# Mutating a minibinder against methylglyoxal synthase

The target was methylglyoxal synthase from *Natranaerobius thermophilus*.

Target sequence: MRIALIAHDNKKDELLHFIKRYEHVLATHTLCATNSTGRLIAENTNLMVHRYQSGPLGGDQQIGSEIATGNVDFVFFLRDPLTAQPHEPDITALLRICDVHNIPVATNFATAEILVESVL

Starting binder sequence: SHHRERFKERYKSVEEMLKYAPAPFRFAYYILMAYVKKISDPEEIGERMAIIMRAIMTPEQLEEVPDFLDYLYEQGYISEEVAEAIEEALQ

Modelled complex:
Amino acid sequence: MRIALIAHDNKKDELLHFIKRYEHVLATHTLCATNSTGRLIAENTNLMVHRYQSGPLGGDQQIGSEIATGNVDFVFFLRDPLTAQPHEPDITALLRICDVHNIPVATNFATAEILVESVL
Amino acid sequence: SHHRERFKERYKSVEEMLKYAPAPFRFAYYILMAYVKKISDPEEIGERMAIIMRAIMTPEQLEEVPDFLDYLYEQGYISEEVAEAIEEALQ
């Protein structure tokens, strides 16, 4: 399956702990991510990750087009709920595109764990 | 709705539009380019794009869609048939 990963900067350490816990499961799937998220994963694990642009530079839109063309099965979008985000319209648009295409989306680690353990 | 400058007046190129335009238009561009590459039928492109645009755009942004599509057509990114199909699907 193809899994898209996006994490805000203050969630990247938590994402790395999650990815390492499930590395052997995730290694059996195709991964894509925004640039800095993909770099973090590639530098700290043996996972292969296709890297798009950074979120602010159009990476979210590139992932949005992969969703719209049927090339993404799951989205992990791990965002900071505690700080106003300059990219809130980008976040909303991506989540609505997931809803239009009926793509499972985890916006927090509890949901992400449920998705990994239930369907992967 | 209120008057706004045309896309060609706000953005000198599509590259500039992709840096500064509101997120729904940037997403619509990327998705439309992917559909044009993958789908040959303009009517199918129009139907899919209308679903996306309604989902992510405000009513005010939807009013700008004809201008957005004219801009993409004039810049050479889409055909007239694709632009017309999207506009018809949004009616």
């Amino acid at each position: 399956m193809r899994i898209a990963l996006i994490a805000h900067d203050n969630k990247k350490d938590e994402l790395l702990h999650f990815i390492k816990r499930y590395e052997h499961v995730l290694a059996t799937h195709t991964l894509c991510a925004t640039n800095s998220t993909g770099r973090l994963i590639a530098e700290n694990t043996n996972l292969m990750v296709h890297r798009y642009q950074s979120g602010p530079l159009g990476g979210d839109q590139q992932i949005g087009s992969e969703i719209a063309t049927g090339n993404v099965d799951f989205v992990f979008f791990l965002r900071d709920p505690l700080t106003a985000q300059p990219h809130e319209p980008d976040i909303t648009a991506l989540l609505r595109i997931c809803d239009v295409h009926n793509i499972p989306v985890a916006t927090n680690f509890a949901t992400a764990e449920i998705l990994v353990e239930s369907v992967l | 709705s209120h008057h706004r400058e045309r896309f060609k007046e706000r953005y000198k190129s599509v590259e500039e539009m992709l840096k500064y335009a509101p997120a729904p238009f940037r997403f619509a561009y990327y998705i439309l380019m992917a559909y044009v590459k993958k789908i040959s039928d303009p009517e199918e492109i129009g139907e899919r794009m209308a679903i996306i645009m309604r989902a992510i755009m405000t009513p005010e942004q939807l009013e700008e869609v004809p201008d957005f599509l004219d801009y993409l057509y004039e810049q050479g990114y889409i055909s007239e048939e694709v632009a017309e199909a999207i506009e018809e699907a949004l009616q």

Every structure and outcome described here was predicted by a model, and none was measured in an experiment.

## The central aromatic site and the binder's periphery

Trial 1 introduced Ser40Glu and Pro59Glu into the binder, and the result performed about as well as the starting design in silico. Position 40 lay in a loop and position 59 in helix 4, and neither had a lasting contact with the target before or after. The added charges probably sat too far away to matter, and they were not kept.

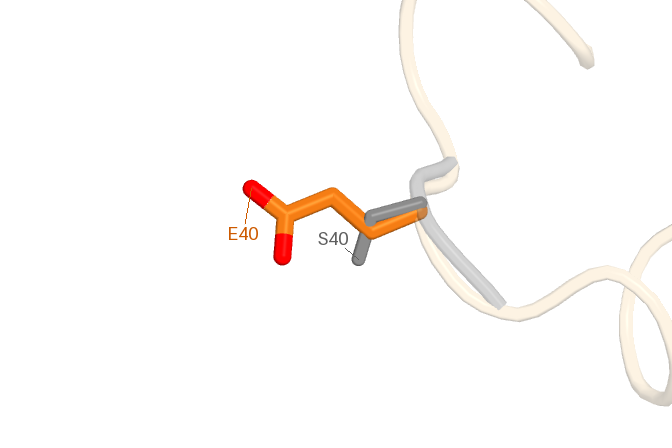
Ser40Glu, with the old side chain in gray and the new one in orange; target residues, blue in close-ups, are too distant to appear here. Each close-up shows one of several predicted models, with close polar atoms joined by dashes; the text goes by what most predictions agree on, which may be fewer bonds.

Trial 2 paired Phe27Tyr with Gln61Glu and gave a large predicted gain. On binder helix 2, Phe27 had nestled among target Asp60, Gln61, Gly64, Asp90, Ala93, Leu94 and Ile97. Tyrosine preserved those contacts and added a hydrogen bond to the backbone of target Asp90. A ring with a polar tip plausibly suited this partly hydrophobic, partly polar site. The binder's own residue 61, on helix 4, made no steady contact in either form, but its share of the gain could not be separated. This became the best design so far.

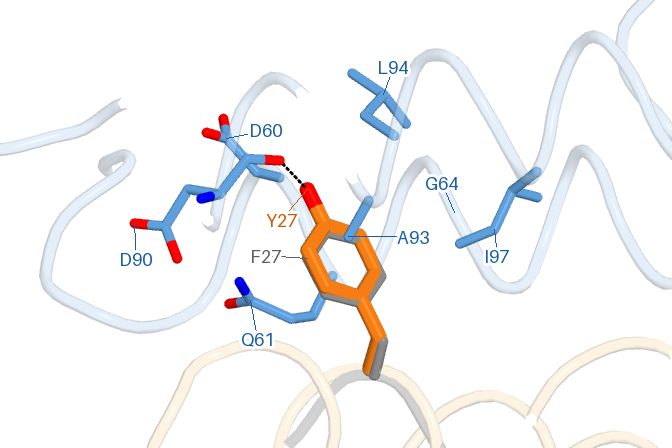
Phe27Tyr among target Asp60, Gln61, Gly64, Asp90, Ala93, Leu94 and Ile97.

In trial 3, Lys19Glu and Met57Ser together outperformed the best design so far in silico. Neither position, in helix 1 and a loop respectively, engaged the target steadily before or after. Elsewhere, binder Ile56 gained a contact with target Ile97 while binder Ile31 lost its own, an exchange that did not clearly explain the improvement. Both mutations were carried forward.

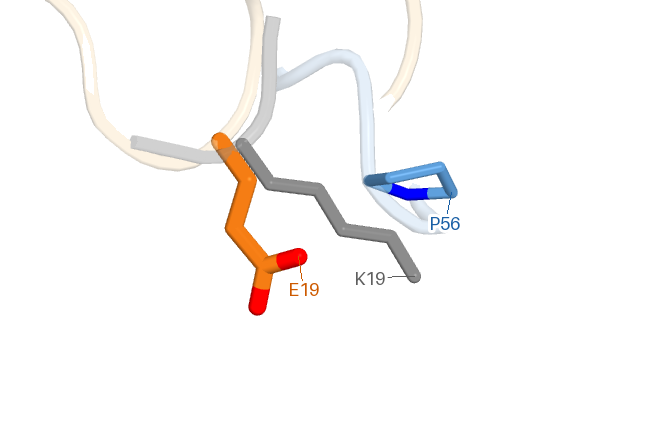
Lys19Glu, with target Pro56 nearby.

Trial 4 combined Tyr27Arg with Ile56Thr, and predicted binding was far weaker. Binder Tyr27 had filled the central site, while Ile56 on helix 3 had rested against target Ala93 and Ile97. The mutant could not be placed reliably, so its contacts were unknown. Facing a largely hydrophobic patch with a charged side chain and a smaller polar one was a likely cause, and the pair was dropped.

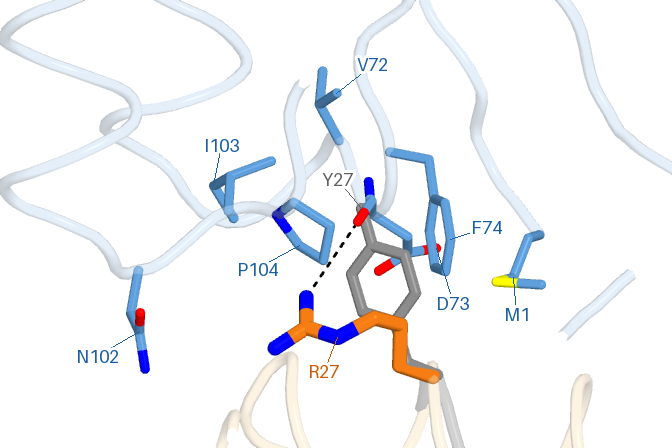
Tyr27Arg, with the old binder overlaid on the new pose, near target Met1, Val72, Asp73, Phe74, Asn102, Ile103 and Pro104.

Trial 5 made the reversions Tyr27Phe and Ser57Met and came out behind in the prediction. Phenylalanine kept the ring's contacts but lost the hydrogen bond to the backbone of target Asp90. Binder residue 57 still had no steady partner, and contact with target Ile97 passed from binder Ile56 back to Ile31. Either reversion could have been responsible, and Tyr27 and Ser57 stayed.

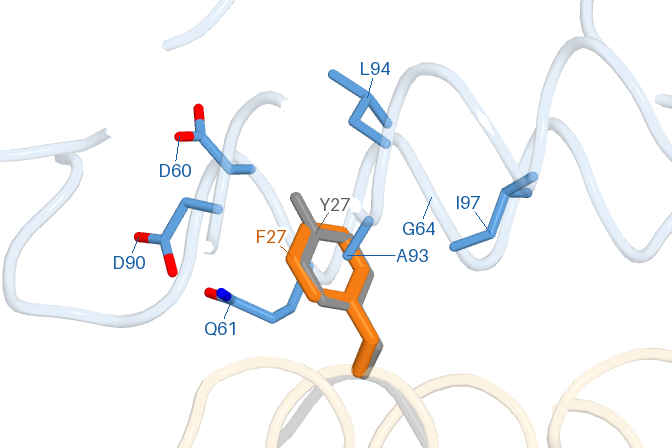
Tyr27Phe beside target Asp60, Gln61, Gly64, Asp90, Ala93, Leu94 and Ile97.

## Along helix 2 and across to helix 3

Trial 6 tested Tyr30Thr with Ile51Tyr, which underperformed in silico. On binder helix 2, Tyr30 had lain across target Gln61 and Gln62, whereas the shorter threonine reached only Gln61. On helix 3, tyrosine at 51 met target Val100 as isoleucine had. Contact with target Gly64 also shifted from binder Tyr27 to Ile31. Reduced coverage of the glutamines may have caused the loss, though extra bulk at 51 could have contributed. Neither mutation was kept.

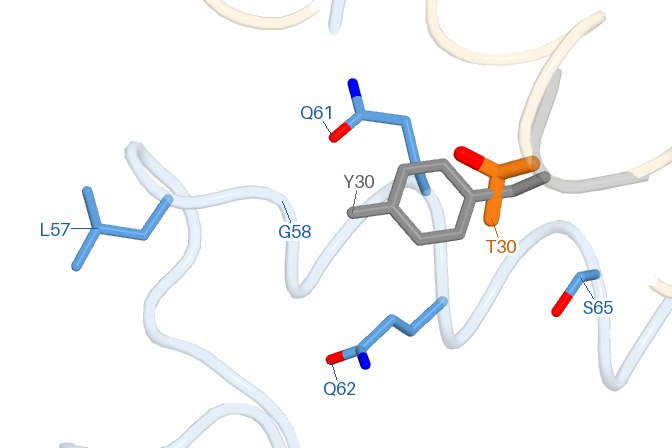
Tyr30Thr facing target Leu57, Gly58, Gln61, Gln62 and Ser65.

Trial 7, Glu19Leu with Arg26Asn, was probably a predicted loss and was set aside. Binder Arg26 on helix 2 had touched target Gln61 and formed a salt bridge with target Asp90. Asparagine still touched Gln61 but offered Asp90 a neutral hydrogen bond, so the missing charge pairing was a plausible cost. Binder residue 19 remained without a steady contact. Binder Ala23 traded packing against Asp90 for a backbone hydrogen bond, and binder Ile52 and Ile56 parted from target His101 and Ile97, respectively.

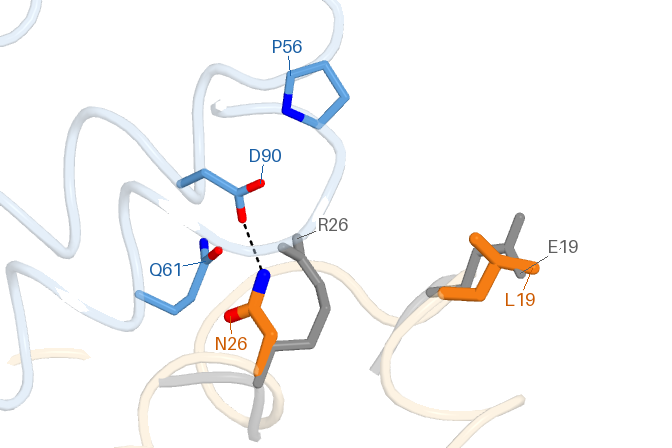
Arg26Asn and Glu19Leu with target Pro56, Gln61 and Asp90.

The mutations of trial 8, Tyr27Arg and Ile56Trp, were predicted to destabilize the complex severely. No trustworthy arrangement emerged to show what replaced the ring's contacts or those of binder Ile56 with target Ala93 and Ile97. Arginine at 27 had now fared badly alongside both a small and a large residue at 56. That cast suspicion on burying its charge, although both replacements for Ile56 might also have been harmful. The variant was discarded.

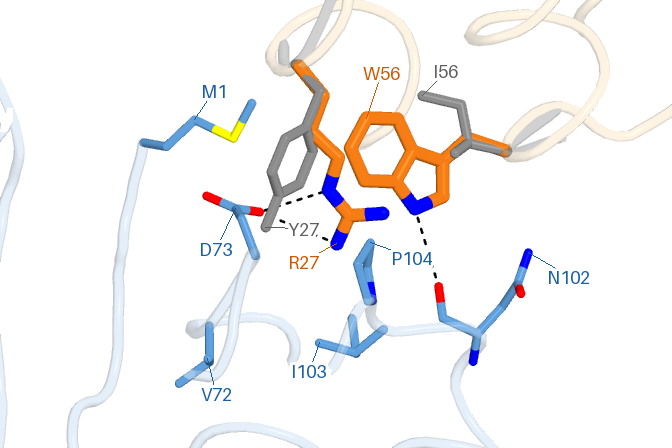
Tyr27Arg and Ile56Trp, with the old binder superimposed on the new pose, near target Met1, Val72, Asp73, Asn102, Ile103 and Pro104.

## The ends of helix 2 and the N-terminal region

Trial 9 brought together Ala23Ser and Tyr35Leu and came out far behind in the prediction. Binder Ala23 had sat against target Pro89 and Asp90, and serine kept both contacts while adding a hydrogen bond to Asp90. Binder Tyr35 had covered target Ala68 and Thr69 and hydrogen-bonded to the Ala68 backbone, but leucine only grazed them. Binder Arg26 also lost touch with target Gln61. The new hydrogen bond evidently did not offset the costs, perhaps because a hydroxyl must shed water to enter a snug site. The pair was not kept.

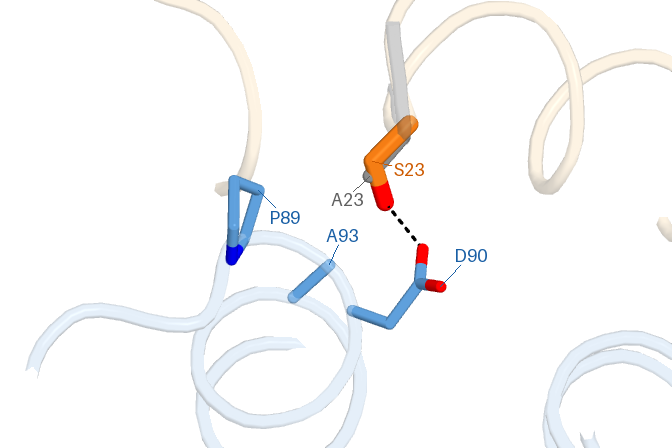
Ala23Ser next to target Pro89, Asp90 and Ala93.

Trial 10 tried Leu18Met and Ala23Asn, with a large predicted loss. Binder Leu18 on helix 1 had had no persistent target contact, while Ala23 had fitted against target Pro89 and Asp90. The mutant's placement was too uncertain to interpret. Asparagine may have been too large or polar for the alanine's position, though methionine could have disturbed the binder's own fold. Both were dropped.

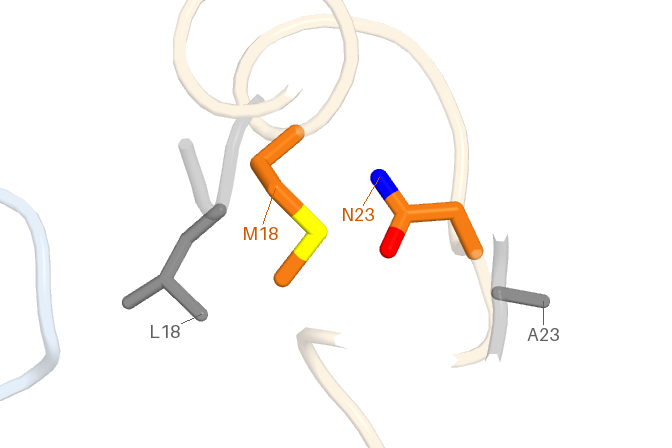
Ala23Asn and Leu18Met, with the old binder overlaid on the new pose and no target residue near enough to draw.

In trial 11, Arg4Glu and Glu16Asp made predicted binding slightly stronger. Neither binder position, in the N-terminal loop and helix 1 respectively, held a target contact before or after. Binder Arg26 stopped touching target Gln61 but kept its salt bridge to target Asp90. The contacts did not account for the small gain. Both mutations joined the best design so far.

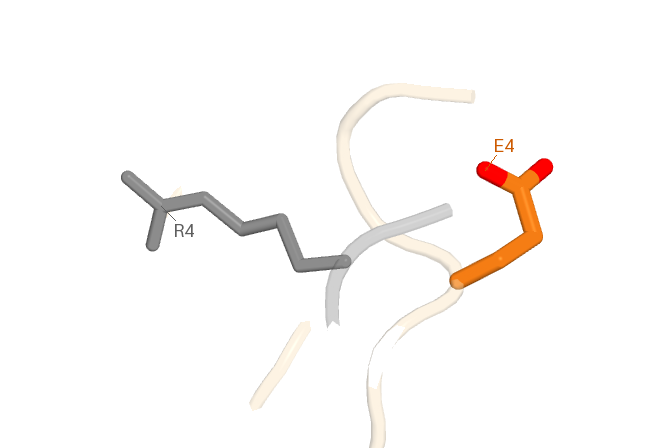
Arg4Glu, with no target residue within drawing distance.

## The ring at position 27 and its neighbors

Trial 12 paired Tyr27Phe with Ser40Gly and came out roughly level in the prediction. Phenylalanine again kept the ring's contacts without the hydrogen bond to target Asp90, and binder loop residue 40 stayed clear of the target. Binder Arg26 and Ile31 regained contact with target Gln61 and Ile97, respectively. This tempered the reading of trials 2 and 5: the hydroxyl appeared dispensable in some settings, unless the glycine compensated for it. The best design so far was unchanged.

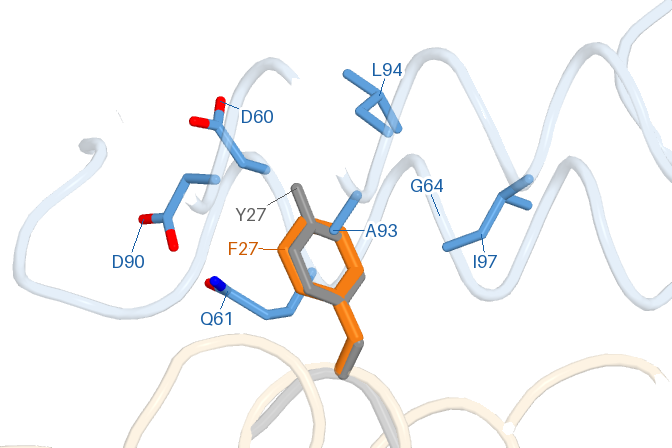
Tyr27Phe surrounded by target Asp60, Gln61, Gly64, Asp90, Ala93, Leu94 and Ile97.

Trial 13, Ala23Val with Tyr27Asn, underperformed by a wide margin in silico. Valine still met target Pro89 and Asp90, but asparagine retained only target Gln61 from the ring's broad set of neighbors. Binder Tyr35 also lost its hydrogen bond to target Ala68. New contacts from binder Glu19, Arg26 and Tyr30 to target Pro56, Gln61 and Leu57, respectively, did not compensate. The vacated central site seemed the likeliest cause, with valine's bulk a possible addition, and neither mutation was kept.

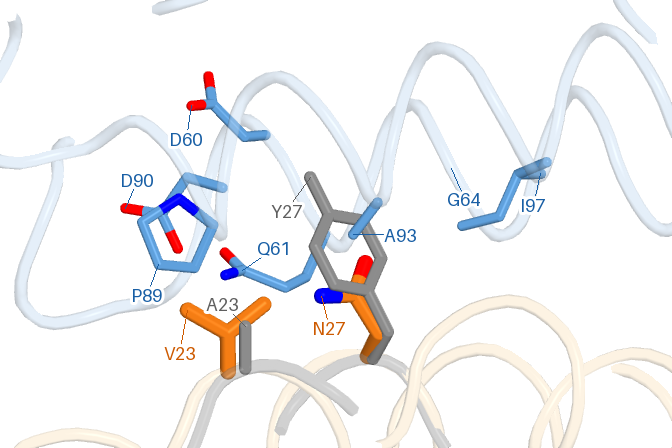
Tyr27Asn and Ala23Val with target Asp60, Gln61, Gly64, Pro89, Asp90, Ala93 and Ile97.

Trial 14 introduced Tyr27Met and Ala34His, and predicted binding was much weaker. Binder Ala34 on helix 2 had only brushed target Ser65 and Thr69, and the mutant yielded no dependable contacts for comparison. Methionine, though hydrophobic, may have been a poor substitute for a flat, rigid ring, or histidine may have crowded the space around alanine. The variant was set aside.

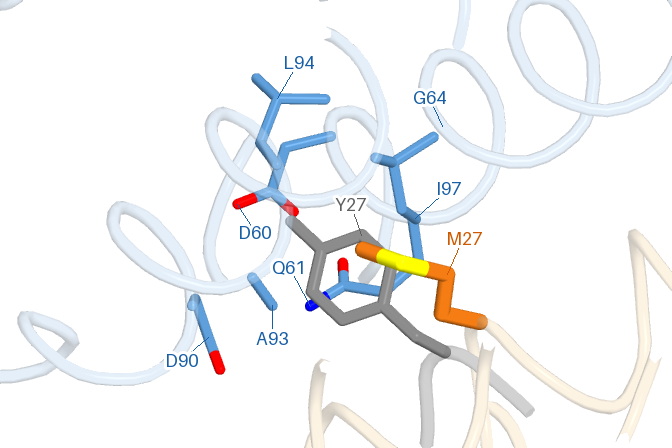
Tyr27Met shown with target Asp60, Gln61, Gly64, Asp90, Ala93, Leu94 and Ile97.

In trial 15, Tyr27Asp and Ile56Glu were predicted to destabilize the complex greatly. Both original side chains had lain against target Ala93, and the mutant could not be positioned with confidence. Carboxylates would be costly to bury on this hydrophobic surface, and target Asp60 and Asp90 might have repelled them. Neither was carried forward.

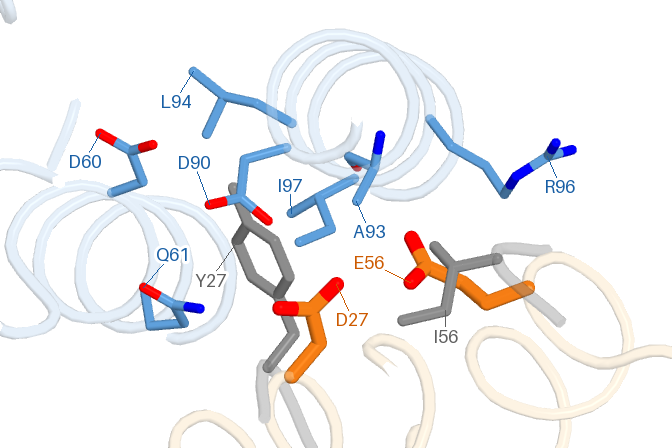
Tyr27Asp and Ile56Glu with target Asp60, Gln61, Asp90, Ala93, Leu94, Arg96 and Ile97.

## Helix 3 and the adjoining face of helix 2

Trial 16 combined Tyr35Leu with Ile51Lys and left predicted binding about the same. Leucine again gave up the backbone hydrogen bond to target Ala68 and only skimmed Ala68 and Thr69. Lysine maintained the contact with target Val100, presumably through its hydrocarbon stem. Binder Lys38 gained a hydrogen bond to target Asn71, and binder Arg26 touched target Gln61. Tolerance of Leu35 here pointed toward Ala23Ser as the problem in trial 9, although the backgrounds differed and Lys51 might have compensated. The pair was not adopted.

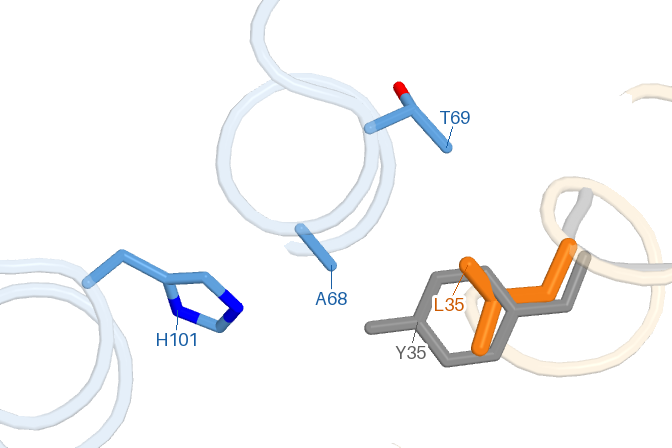
Tyr35Leu near target Ala68, Thr69 and His101.

Trial 17 tested Met17Leu and Arg48Pro and produced a large predicted loss. Binder residue 17 on helix 1 had no steady contact either way, while proline removed Arg48's faint contact with target Ala68. Binder Tyr35 and Lys38 lost their packing against target Ala68 and Thr69, respectively, even as binder Tyr30 and Ile31 gained contacts with target Leu57 and Ile97. Lacking a backbone amide hydrogen, proline may have distorted helix 3 and shifted helix 2 beside it. Both mutations were dropped.

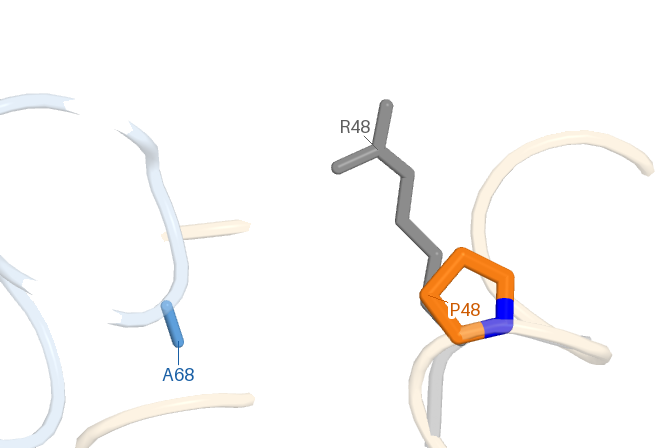
Arg48Pro beside target Ala68.

Trial 18 paired Tyr27Asn with Ala55Gln and fell far behind in the prediction. Binder Ala55 on helix 3 had hydrogen-bonded through its backbone to target Arg96, and the mutant's position was too uncertain to say whether that survived. As in trial 13, asparagine probably left the ring's site underfilled, while the effect of glutamine could not be separated. Neither was kept.

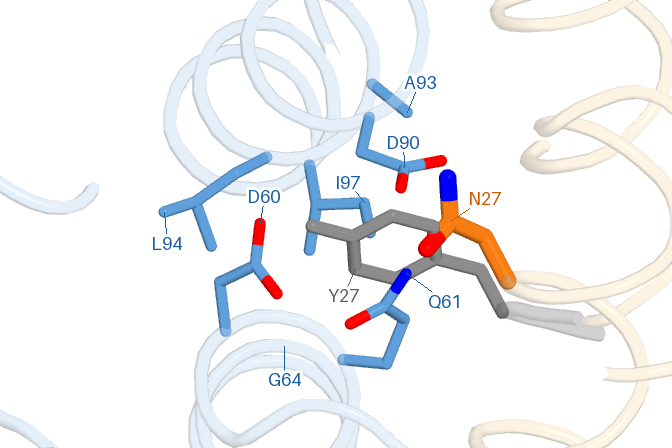
Tyr27Asn with target Asp60, Gln61, Gly64, Asp90, Ala93, Leu94 and Ile97.

## The whole interface

The overall best design came from trial 11 and carried Arg4Glu, Glu16Asp, Lys19Glu, Phe27Tyr, Met57Ser and Gln61Glu. It far outperformed the starting design in silico, and its interface was predicted with confidence.

Final binder sequence: SHHEERFKERYKSVEDMLEYAPAPFRYAYYILMAYVKKISDPEEIGERMAIIMRAISTPEELEEVPDFLDYLYEQGYISEEVAEAIEEALQ

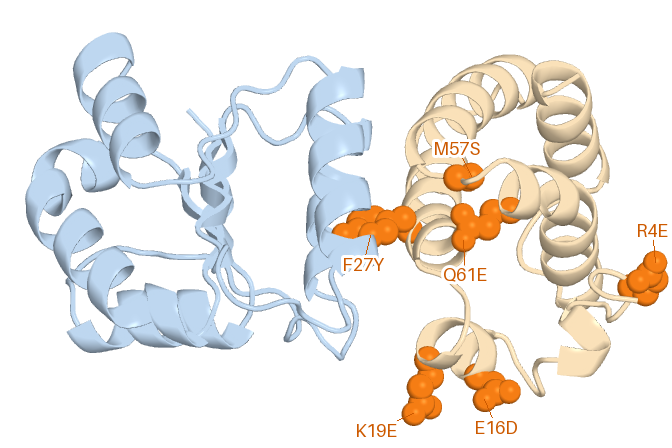
The final complex, with the target in pale blue, the binder in pale orange and side chains that differ from the start as orange spheres.

The predictions favored an aromatic ring at binder position 27, seated between the target's Asp60–Gly64 and Asp90–Ile97 stretches. Tyrosine added a backbone hydrogen bond, though phenylalanine matched it in one setting. Around the ring, they favored a small alanine at 23 against target Pro89 and Asp90, a broad tyrosine at 30 over target Gln61 and Gln62, and probably a positive arginine at 26 to pair with Asp90.

Binder Ile31, Tyr35 and Lys38 extended the interface over target Ser65, Ala68 and Thr69. On helix 3, binder Ile51, Ile52 and Ile56 supplied nonpolar contacts to target Val100, His101 and Ala93, and the Ala55 backbone engaged target Arg96. Positions 35 and 51 tolerated a joint change. The retained mutations outside the interface were mostly acidic, for reasons the contacts did not reveal.

The predictions disfavored designs with a nonaromatic residue at 27, larger side chains at 23, polar or bulky replacements at 56, or proline within helix 3. Because every trial changed two residues, each of these single-position preferences remained an inference.